Researcher: The target is acyl carrier protein from Corynebacterium: MDFNDKAASENAVKTGAEGPNVFASVAKILQDVGGISAEDVTPESRFTEDLAVSSLNYIELIVNAEDAFGVRIEDADAKDLTTVQDLIDFINTNKAD

The starting antibody Fv, with heavy (HC) and light (LC) chains each numbered sequentially, is: VH: EVQLVQSGAEVKKPGASVKVSCKASGYTSTYLVIHWVRQAPGQGLEWIGYIIAEYDYTTYRRKFQGRVTMTADTSTSTVYMELSSLRSEDTAVYYCARNRDYNPALEYWGQGTLVTVSS VL: DVQVTQSPSSLSASVGDRVTITCRSSQSVIYPDGKTYLSWYLHKPGKAPQLLIYEVSNRASGVPDRFSGSGSGTDFTLTISSLQPEDFATYYCQQRHYDLRTFGQGTKVEIK

Predicted structure:
Amino acid sequence: MDFNDKAASENAVKTGAEGPNVFASVAKILQDVGGISAEDVTPESRFTEDLAVSSLNYIELIVNAEDAFGVRIEDADAKDLTTVQDLIDFINTNKAD
Amino acid sequence: EVQLVQSGAEVKKPGASVKVSCKASGYTSTYLVIHWVRQAPGQGLEWIGYIIAEYDYTTYRRKFQGRVTMTADTSTSTVYMELSSLRSEDTAVYYCARNRDYNPALEYWGQGTLVTVSS
Amino acid sequence: DVQVTQSPSSLSASVGDRVTITCRSSQSVIYPDGKTYLSWYLHKPGKAPQLLIYEVSNRASGVPDRFSGSGSGTDFTLTISSLQPEDFATYYCQQRHYDLRTFGQGTKVEIK
Repeated sequence: MDFNDKAASENAVKTGAEGPNVFASVAKILQDVGGISAEDVTPESRFTEDLAVSSLNYIELIVNAEDAFGVRIEDADAKDLTTVQDLIDFINTNKAD
Repeated sequence: EVQLVQSGAEVKKPGASVKVSCKASGYTSTYLVIHWVRQAPGQGLEWIGYIIAEYDYTTYRRKFQGRVTMTADTSTSTVYMELSSLRSEDTAVYYCARNRDYNPALEYWGQGTLVTVSS
Repeated sequence: DVQVTQSPSSLSASVGDRVTITCRSSQSVIYPDGKTYLSWYLHKPGKAPQLLIYEVSNRASGVPDRFSGSGSGTDFTLTISSLQPEDFATYYCQQRHYDLRTFGQGTKVEIK
């Protein structure tokens, strides 16, 4: 008998190394807001073309990333983040230590 | 081509742990994603979870949460599945598997590792 | 939770028979890309499972055209148009839902 599959997915985000694993956190957010399996996500993945992220889900992704990492991502910056790596690089450049 | 080679059969007593390895080769992606699936005697296939080796990202079926740990050594393209607090019901053939390029279907499978848990 | 149920649990058939196996999931699962990731596997004792069908209806490489898959929503079918001696095995459907995979309980196809 299978139990709550969602709980198993939530645990995966927190198994990263020292400090938040930015890729793992972004992948978890993509799953939570967009239904995208982390298995399908790579740093090279483009949000729209490769992952089929809708405009609404992209906005939610950005908001959740701001909250998770304590960064601010202005609309002008957000439109230029086309790949998962772009978002990871932005977060790493702008998050507080 | 893609090959997955697993460690050999294990015999364990109840309460012990077992660690099965799966060495991957021939894949072209920079990321090693490995699923684990088992089949107990007379039973169907049962998915356990997966690991993305480079990011140490793991997902486990809830039934196994707390007893399974998947780890990886990316320098040798090897992943491990450890199952603790073994019971007789854990007697099964354990398979590692990998998806096909550009599709999540599990096309590549290891040869299987028989784990026997007996008193 | 997504539950996946196959029917029948087992069947007996002769070489040349048309065989139909059904797979029902407890909910319709369409991935964000608009696709349904329902797969079929063949498994024989002592061998690793073999992928037959992916994305409902696509045959995997090297799979004979007597194997076909169909369905939508919650109901899916594997058809073997003319059963061959090498086709006696246990067949599993498998559905992906988010990060999770769920196998059906299997259908054993035996020689009559």

Modeller: All structures and binding changes here are computed predictions, not laboratory measurements.

Researcher: What does HC Y55I, in CDR-H2, do?

Modeller: It is predicted to be strongly deleterious. The tyrosine rests against target F23 and P43, and its backbone hydrogen-bonds to target N21. With isoleucine, the antibody cannot be placed reliably. A branched aliphatic side chain may cover this patch less well than a flat ring.

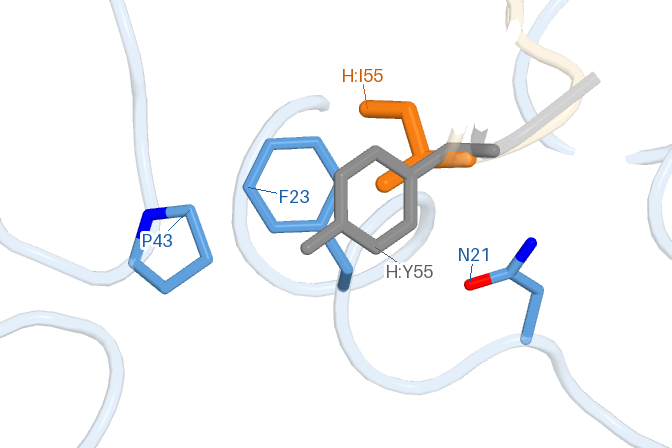
HC Y55I is overlaid on the earlier pose, with the old side chain gray, the new one orange, and target N21, F23 and P43 blue. In every panel, a dashed line is a polar contact in that particular model; some don't hold up in repeat predictions, and the text doesn't count them.

Researcher: And LC Y31F, in CDR-L1?

Modeller: This mutant is predicted to bind far more weakly. The tyrosine contacts target S37 and D40, hydrogen-bonding to the S37 backbone and to D40. Phenylalanine leaves the binding mode uncertain. It lacks only the hydroxyl, so those hydrogen bonds probably matter.

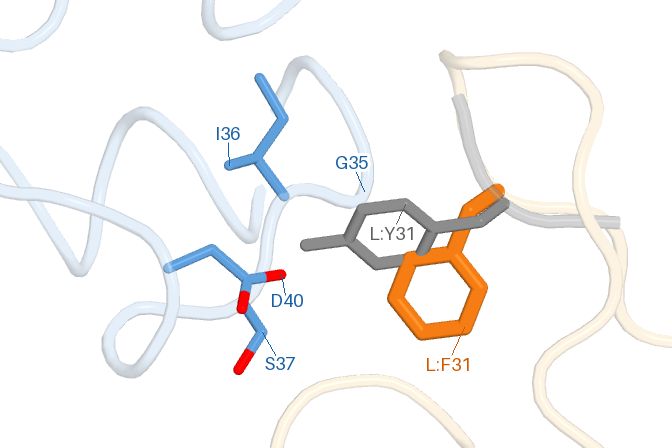
LC Y31F is shown beside target G35, I36, S37 and D40.

Researcher: What about LC Y31T together with LC P32K?

Modeller: The pair is predicted to diminish binding sharply. It removes that same tyrosine and the neighbouring proline, which lies against target G35 and I36. No dependable complex emerges, and the two effects cannot be separated.

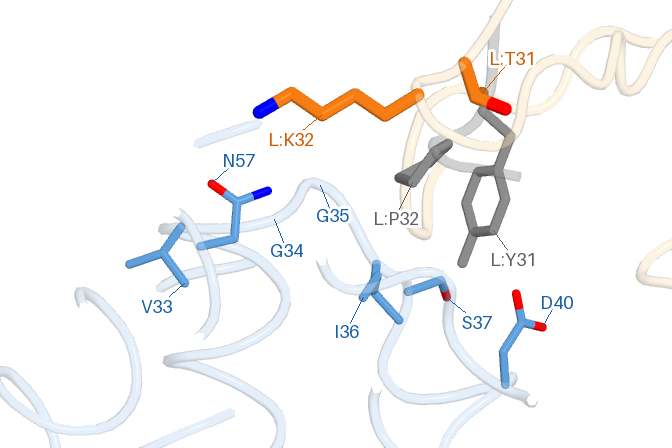
LC Y31T and P32K are overlaid on the earlier pose near target G35, I36, S37 and D40.

Researcher: How does HC Y50R with HC Y55I fare?

Modeller: It is predicted to be highly deleterious. HC Y50, in CDR-H2, leans on target E39 and hydrogen-bonds to its backbone. Arginine could in principle pair with that acid, but the mutant has no trustworthy placement. Y55I alone has that effect too, so we learn little about the arginine.

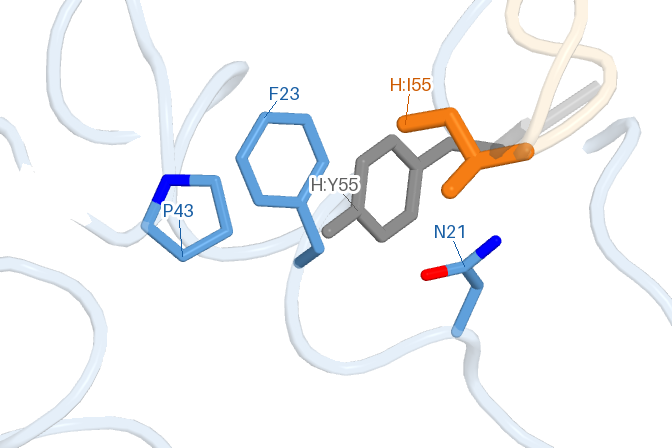
HC Y55I from the double mutant is overlaid on the earlier pose by target N21, F23 and P43.

Researcher: What happens with LC R96S, in CDR-L3?

Modeller: Predicted binding falls steeply. The arginine forms salt bridges with target E39 and D40, and with serine the complex is poorly defined. A short, uncharged side chain presumably cannot hold these adjacent acids.

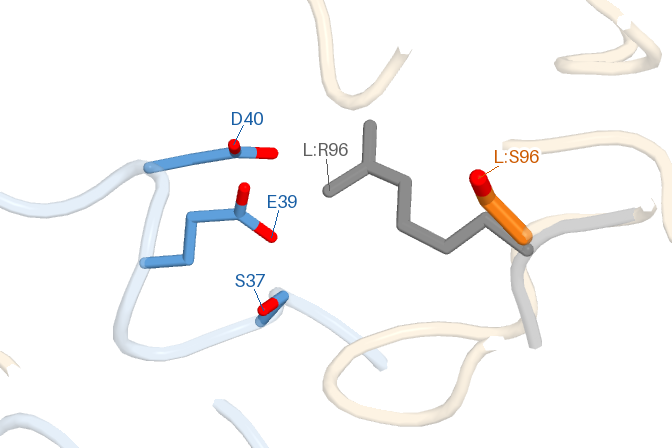
LC R96S is overlaid on the earlier pose near target S37, E39 and D40.

Researcher: And LC P32S alone?

Modeller: It is predicted to bind more weakly. The antibody shifts, and proline's packing against target G35 and I36 gives way to glancing contacts with target G34, I36, L51 and A52. The rigid, nonpolar ring seems to seat the loop better.

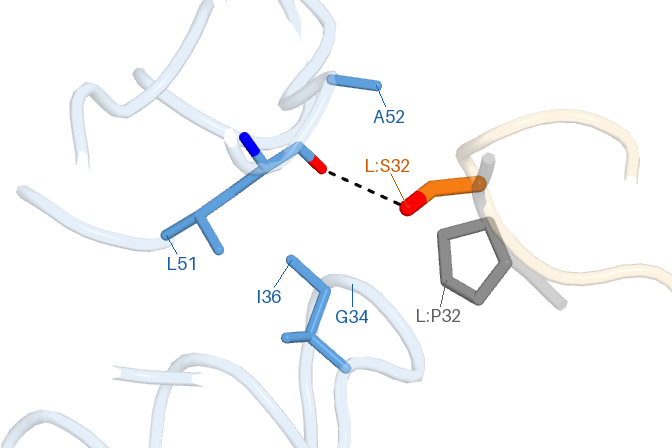
LC P32S appears with target G34, I36, L51 and A52, with the old binder overlaid on the new pose.

Researcher: What about LC Y31N plus LC D99Y?

Modeller: Together they are predicted to be deleterious. Asparagine keeps none of the tyrosine's steady contacts. In CDR-L3, LC Y99 still touches target Q31 and S37 but loses the aspartate's hydrogen bonds to S37 and the A38 backbone. LC P32 also leaves target I36. HC Y50 gains hydrogen bonds to target Q31, S37 and the A38 backbone, apparently too little to compensate. Neither mutation can be blamed alone.

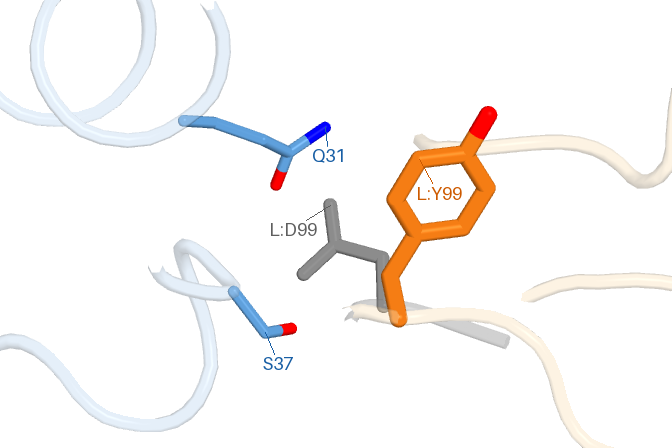
LC D99Y appears with target Q31 and S37, with the old binder overlaid on the new pose.

Researcher: What does LC Y98V, in CDR-L3, do?

Modeller: It is predicted to boost binding, and replaces the starting design as the running best. Tyrosine contacts only target G35, whereas valine meets both Q31 and G35. The antibody repositions, and LC Y31 stops packing against target D40. The smaller side chain may let the loop settle more snugly.

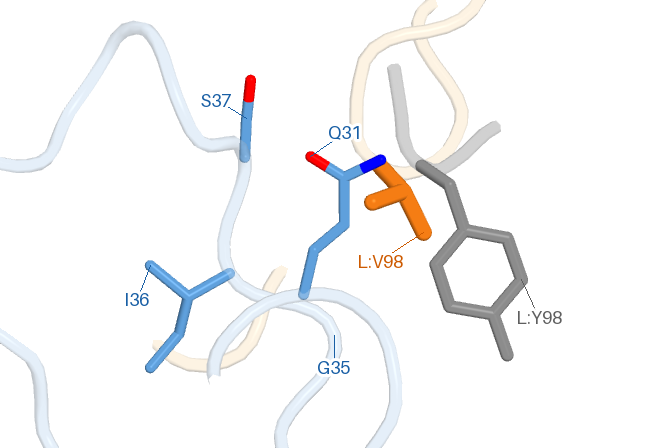
LC Y98V is shown with target Q31, G35, I36 and S37.

Researcher: On that background, what about HC Y55F with HC P104K?

Modeller: This mutant is predicted to bind more tightly, and both mutations join the running best. HC Y55 at this stage touches just target F23; in the shifted complex, phenylalanine reaches P43 too. In CDR-H3, the proline has no steady partner, while lysine lies against target D40 and forms a salt bridge with it. Ring packing, charge pairing or both could be responsible.

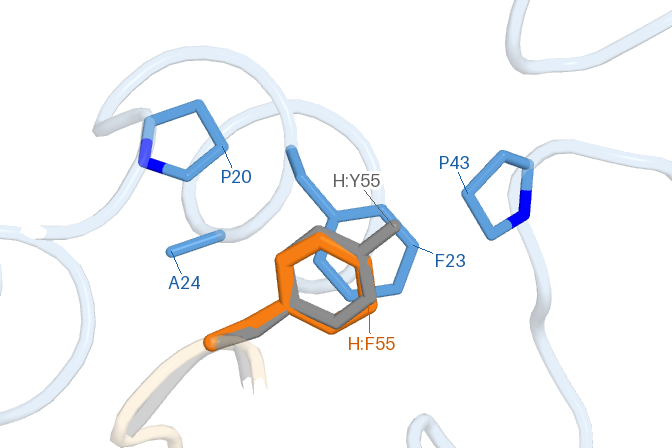
HC Y55F is shown with target P20, F23, A24 and P43.

Researcher: And HC N99R, in CDR-H3?

Modeller: It is predicted to be neutral, so the running best stays. Asparagine only grazes target E39. With the antibody shifted, arginine presses against E39, hydrogen-bonds to its backbone and forms salt bridges with E39 and D40. These added contacts do not explain the lack of gain.

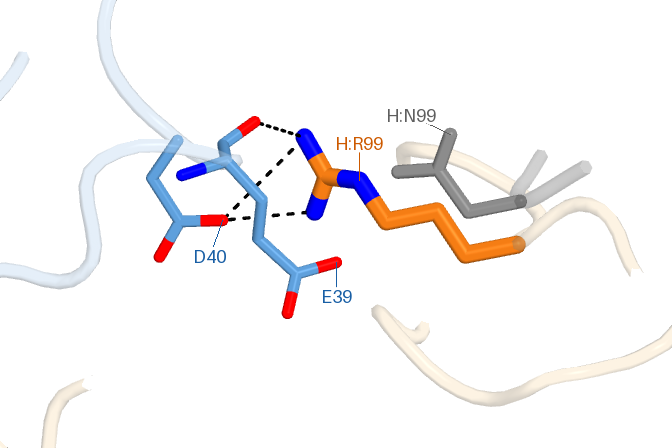
HC N99R is shown beside target E39 and D40.

Researcher: How about LC R101N, in CDR-L3?

Modeller: It is predicted to diminish binding greatly. The salt bridge to target E39 disappears, and asparagine finds no lasting contact. HC N99 picks up a hydrogen bond to target E39, seemingly a poor substitute for a charged partner.

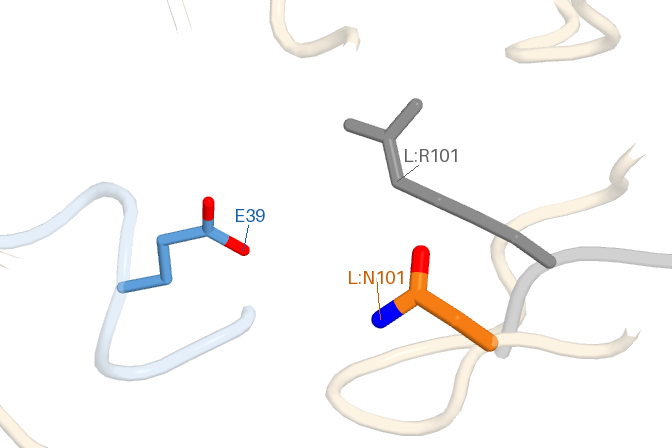
LC R101N is shown beside target E39.

Researcher: What does HC V33H, in CDR-H1, do?

Modeller: Much weaker binding is predicted. Histidine contacts target E39 more fully than valine, which only brushes it. But the antibody moves, and packing is lost between HC Y31 and target E44, HC K104 and target D40, and LC D99 and target Q31. The bulkier ring may push the interface out of register.

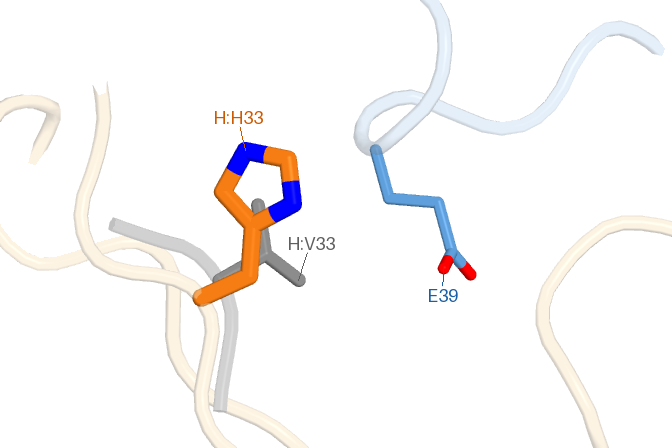
HC V33H is shown beside target E39.

Researcher: And HC Y50K?

Modeller: That is predicted to be severely deleterious. Tyrosine supplies packing against target E39 and a hydrogen bond to its backbone; with lysine, no reliable arrangement appears. Even beside an acid, positive charge apparently cannot replace the ring and hydroxyl.

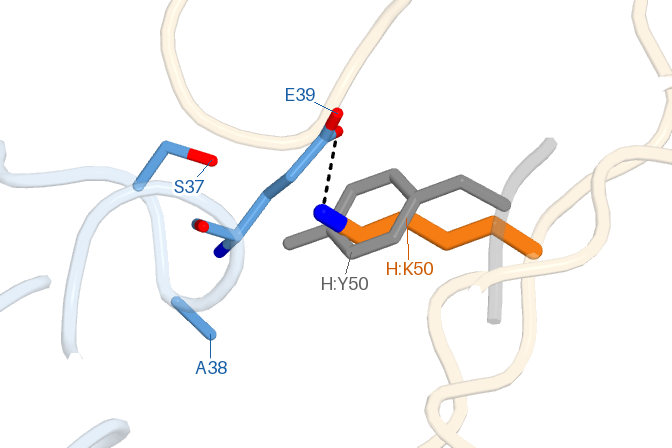
HC Y50K is shown with target S37, A38 and E39.

Researcher: What about LC P32E?

Modeller: It is predicted to diminish binding. Instead of lying against target G35 and I36, glutamate touches target A52 and hydrogen-bonds to N57. The complex shifts, and LC Y31 loses its hold on target I36 and S37. As with serine, this suggests that proline helps position CDR-L1.

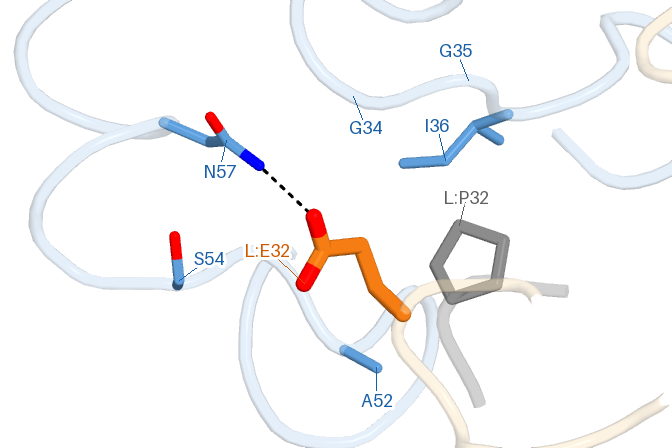
LC P32E is shown with target G35, I36, A52 and N57.

Researcher: How does HC Y57P with LC L100F fare?

Modeller: The mutant is predicted to bind much more weakly. HC Y57, in CDR-H2, covers the target's helical A24 and A38, while LC L100, in CDR-L3, makes no steady contact. The new binding mode is uncertain. Proline removes the aromatic surface and may distort its loop, but the phenylalanine could contribute too.

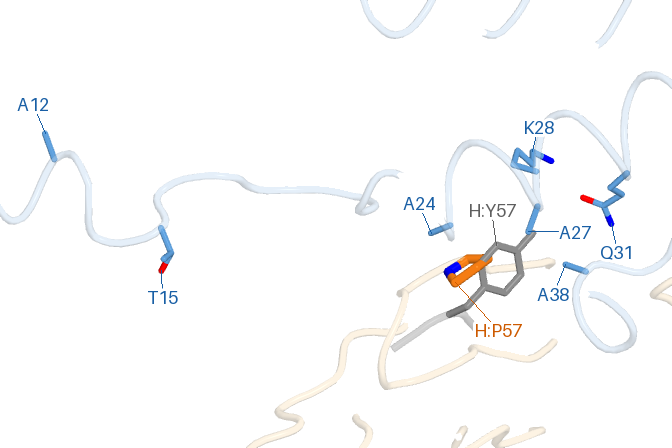
HC Y57P is shown with target A24, A27, K28, Q31 and A38.

Researcher: And HC N99K?

Modeller: It is predicted to be beneficial and becomes the running best. Where asparagine skims target E39, lysine rests against it, hydrogen-bonds to its backbone and forms a salt bridge with target D40. The antibody shifts, HC I52 leaves target A38, and HC K104 loses its salt bridge to target D40. Arginine makes similar contacts without a gain, so charge alone is no explanation; the slimmer lysine may fit better.

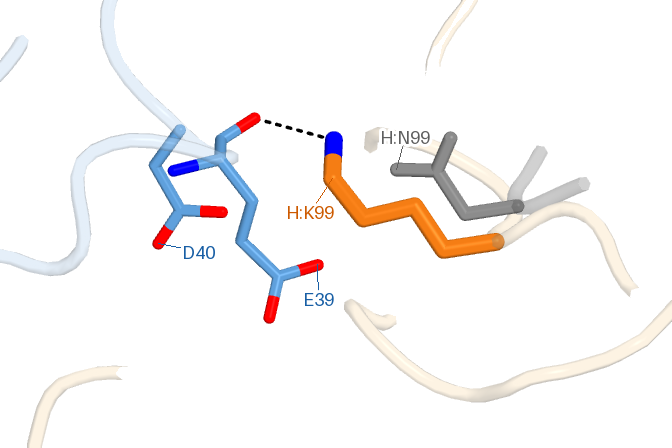
HC N99K is shown beside target E39 and D40.

Researcher: Which design is best overall?

Modeller: The one carrying LC Y98V with HC Y55F, N99K and P104K. It has a confidently modelled interface and is predicted to bind far more tightly than the start. Its sequence is: VH: EVQLVQSGAEVKKPGASVKVSCKASGYTSTYLVIHWVRQAPGQGLEWIGYIIAEFDYTTYRRKFQGRVTMTADTSTSTVYMELSSLRSEDTAVYYCARKRDYNKALEYWGQGTLVTVSS VL: DVQVTQSPSSLSASVGDRVTITCRSSQSVIYPDGKTYLSWYLHKPGKAPQLLIYEVSNRASGVPDRFSGSGSGTDFTLTISSLQPEDFATYYCQQRHVDLRTFGQGTKVEIK

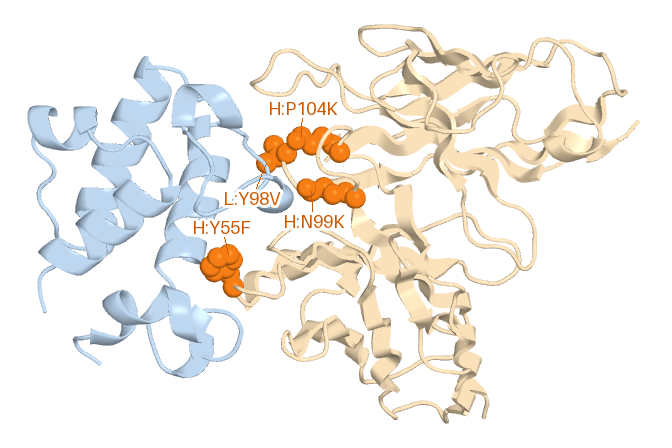
The final complex has the target pale blue and the binder pale orange, with side chains that differ from the start as orange spheres.

Researcher: What does this target want from a binder?

Modeller: The predictions favor surrounding target E39 and D40 with positive side chains: arginines at LC 96 and 101 and lysine at HC 99, with HC K104 possibly helping. These acids also take hydrogen bonds from HC H35, HC Y50 and LC Y31, and both tyrosines are worth keeping.

Around that centre, they favor an aromatic ring at HC 55 against target F23 and P43, proline at LC 32 against target G35 and I36, and a compact valine at LC 98 against target Q31 and G35. HC Y57 probably belongs over target A24 and A38, though its effect is not isolated.

They argue against removing the LC Y31 hydroxyl, replacing either LC arginine with a small neutral residue, crowding HC 33 with histidine, or trading HC Y50 for a positive charge merely because an acid is nearby.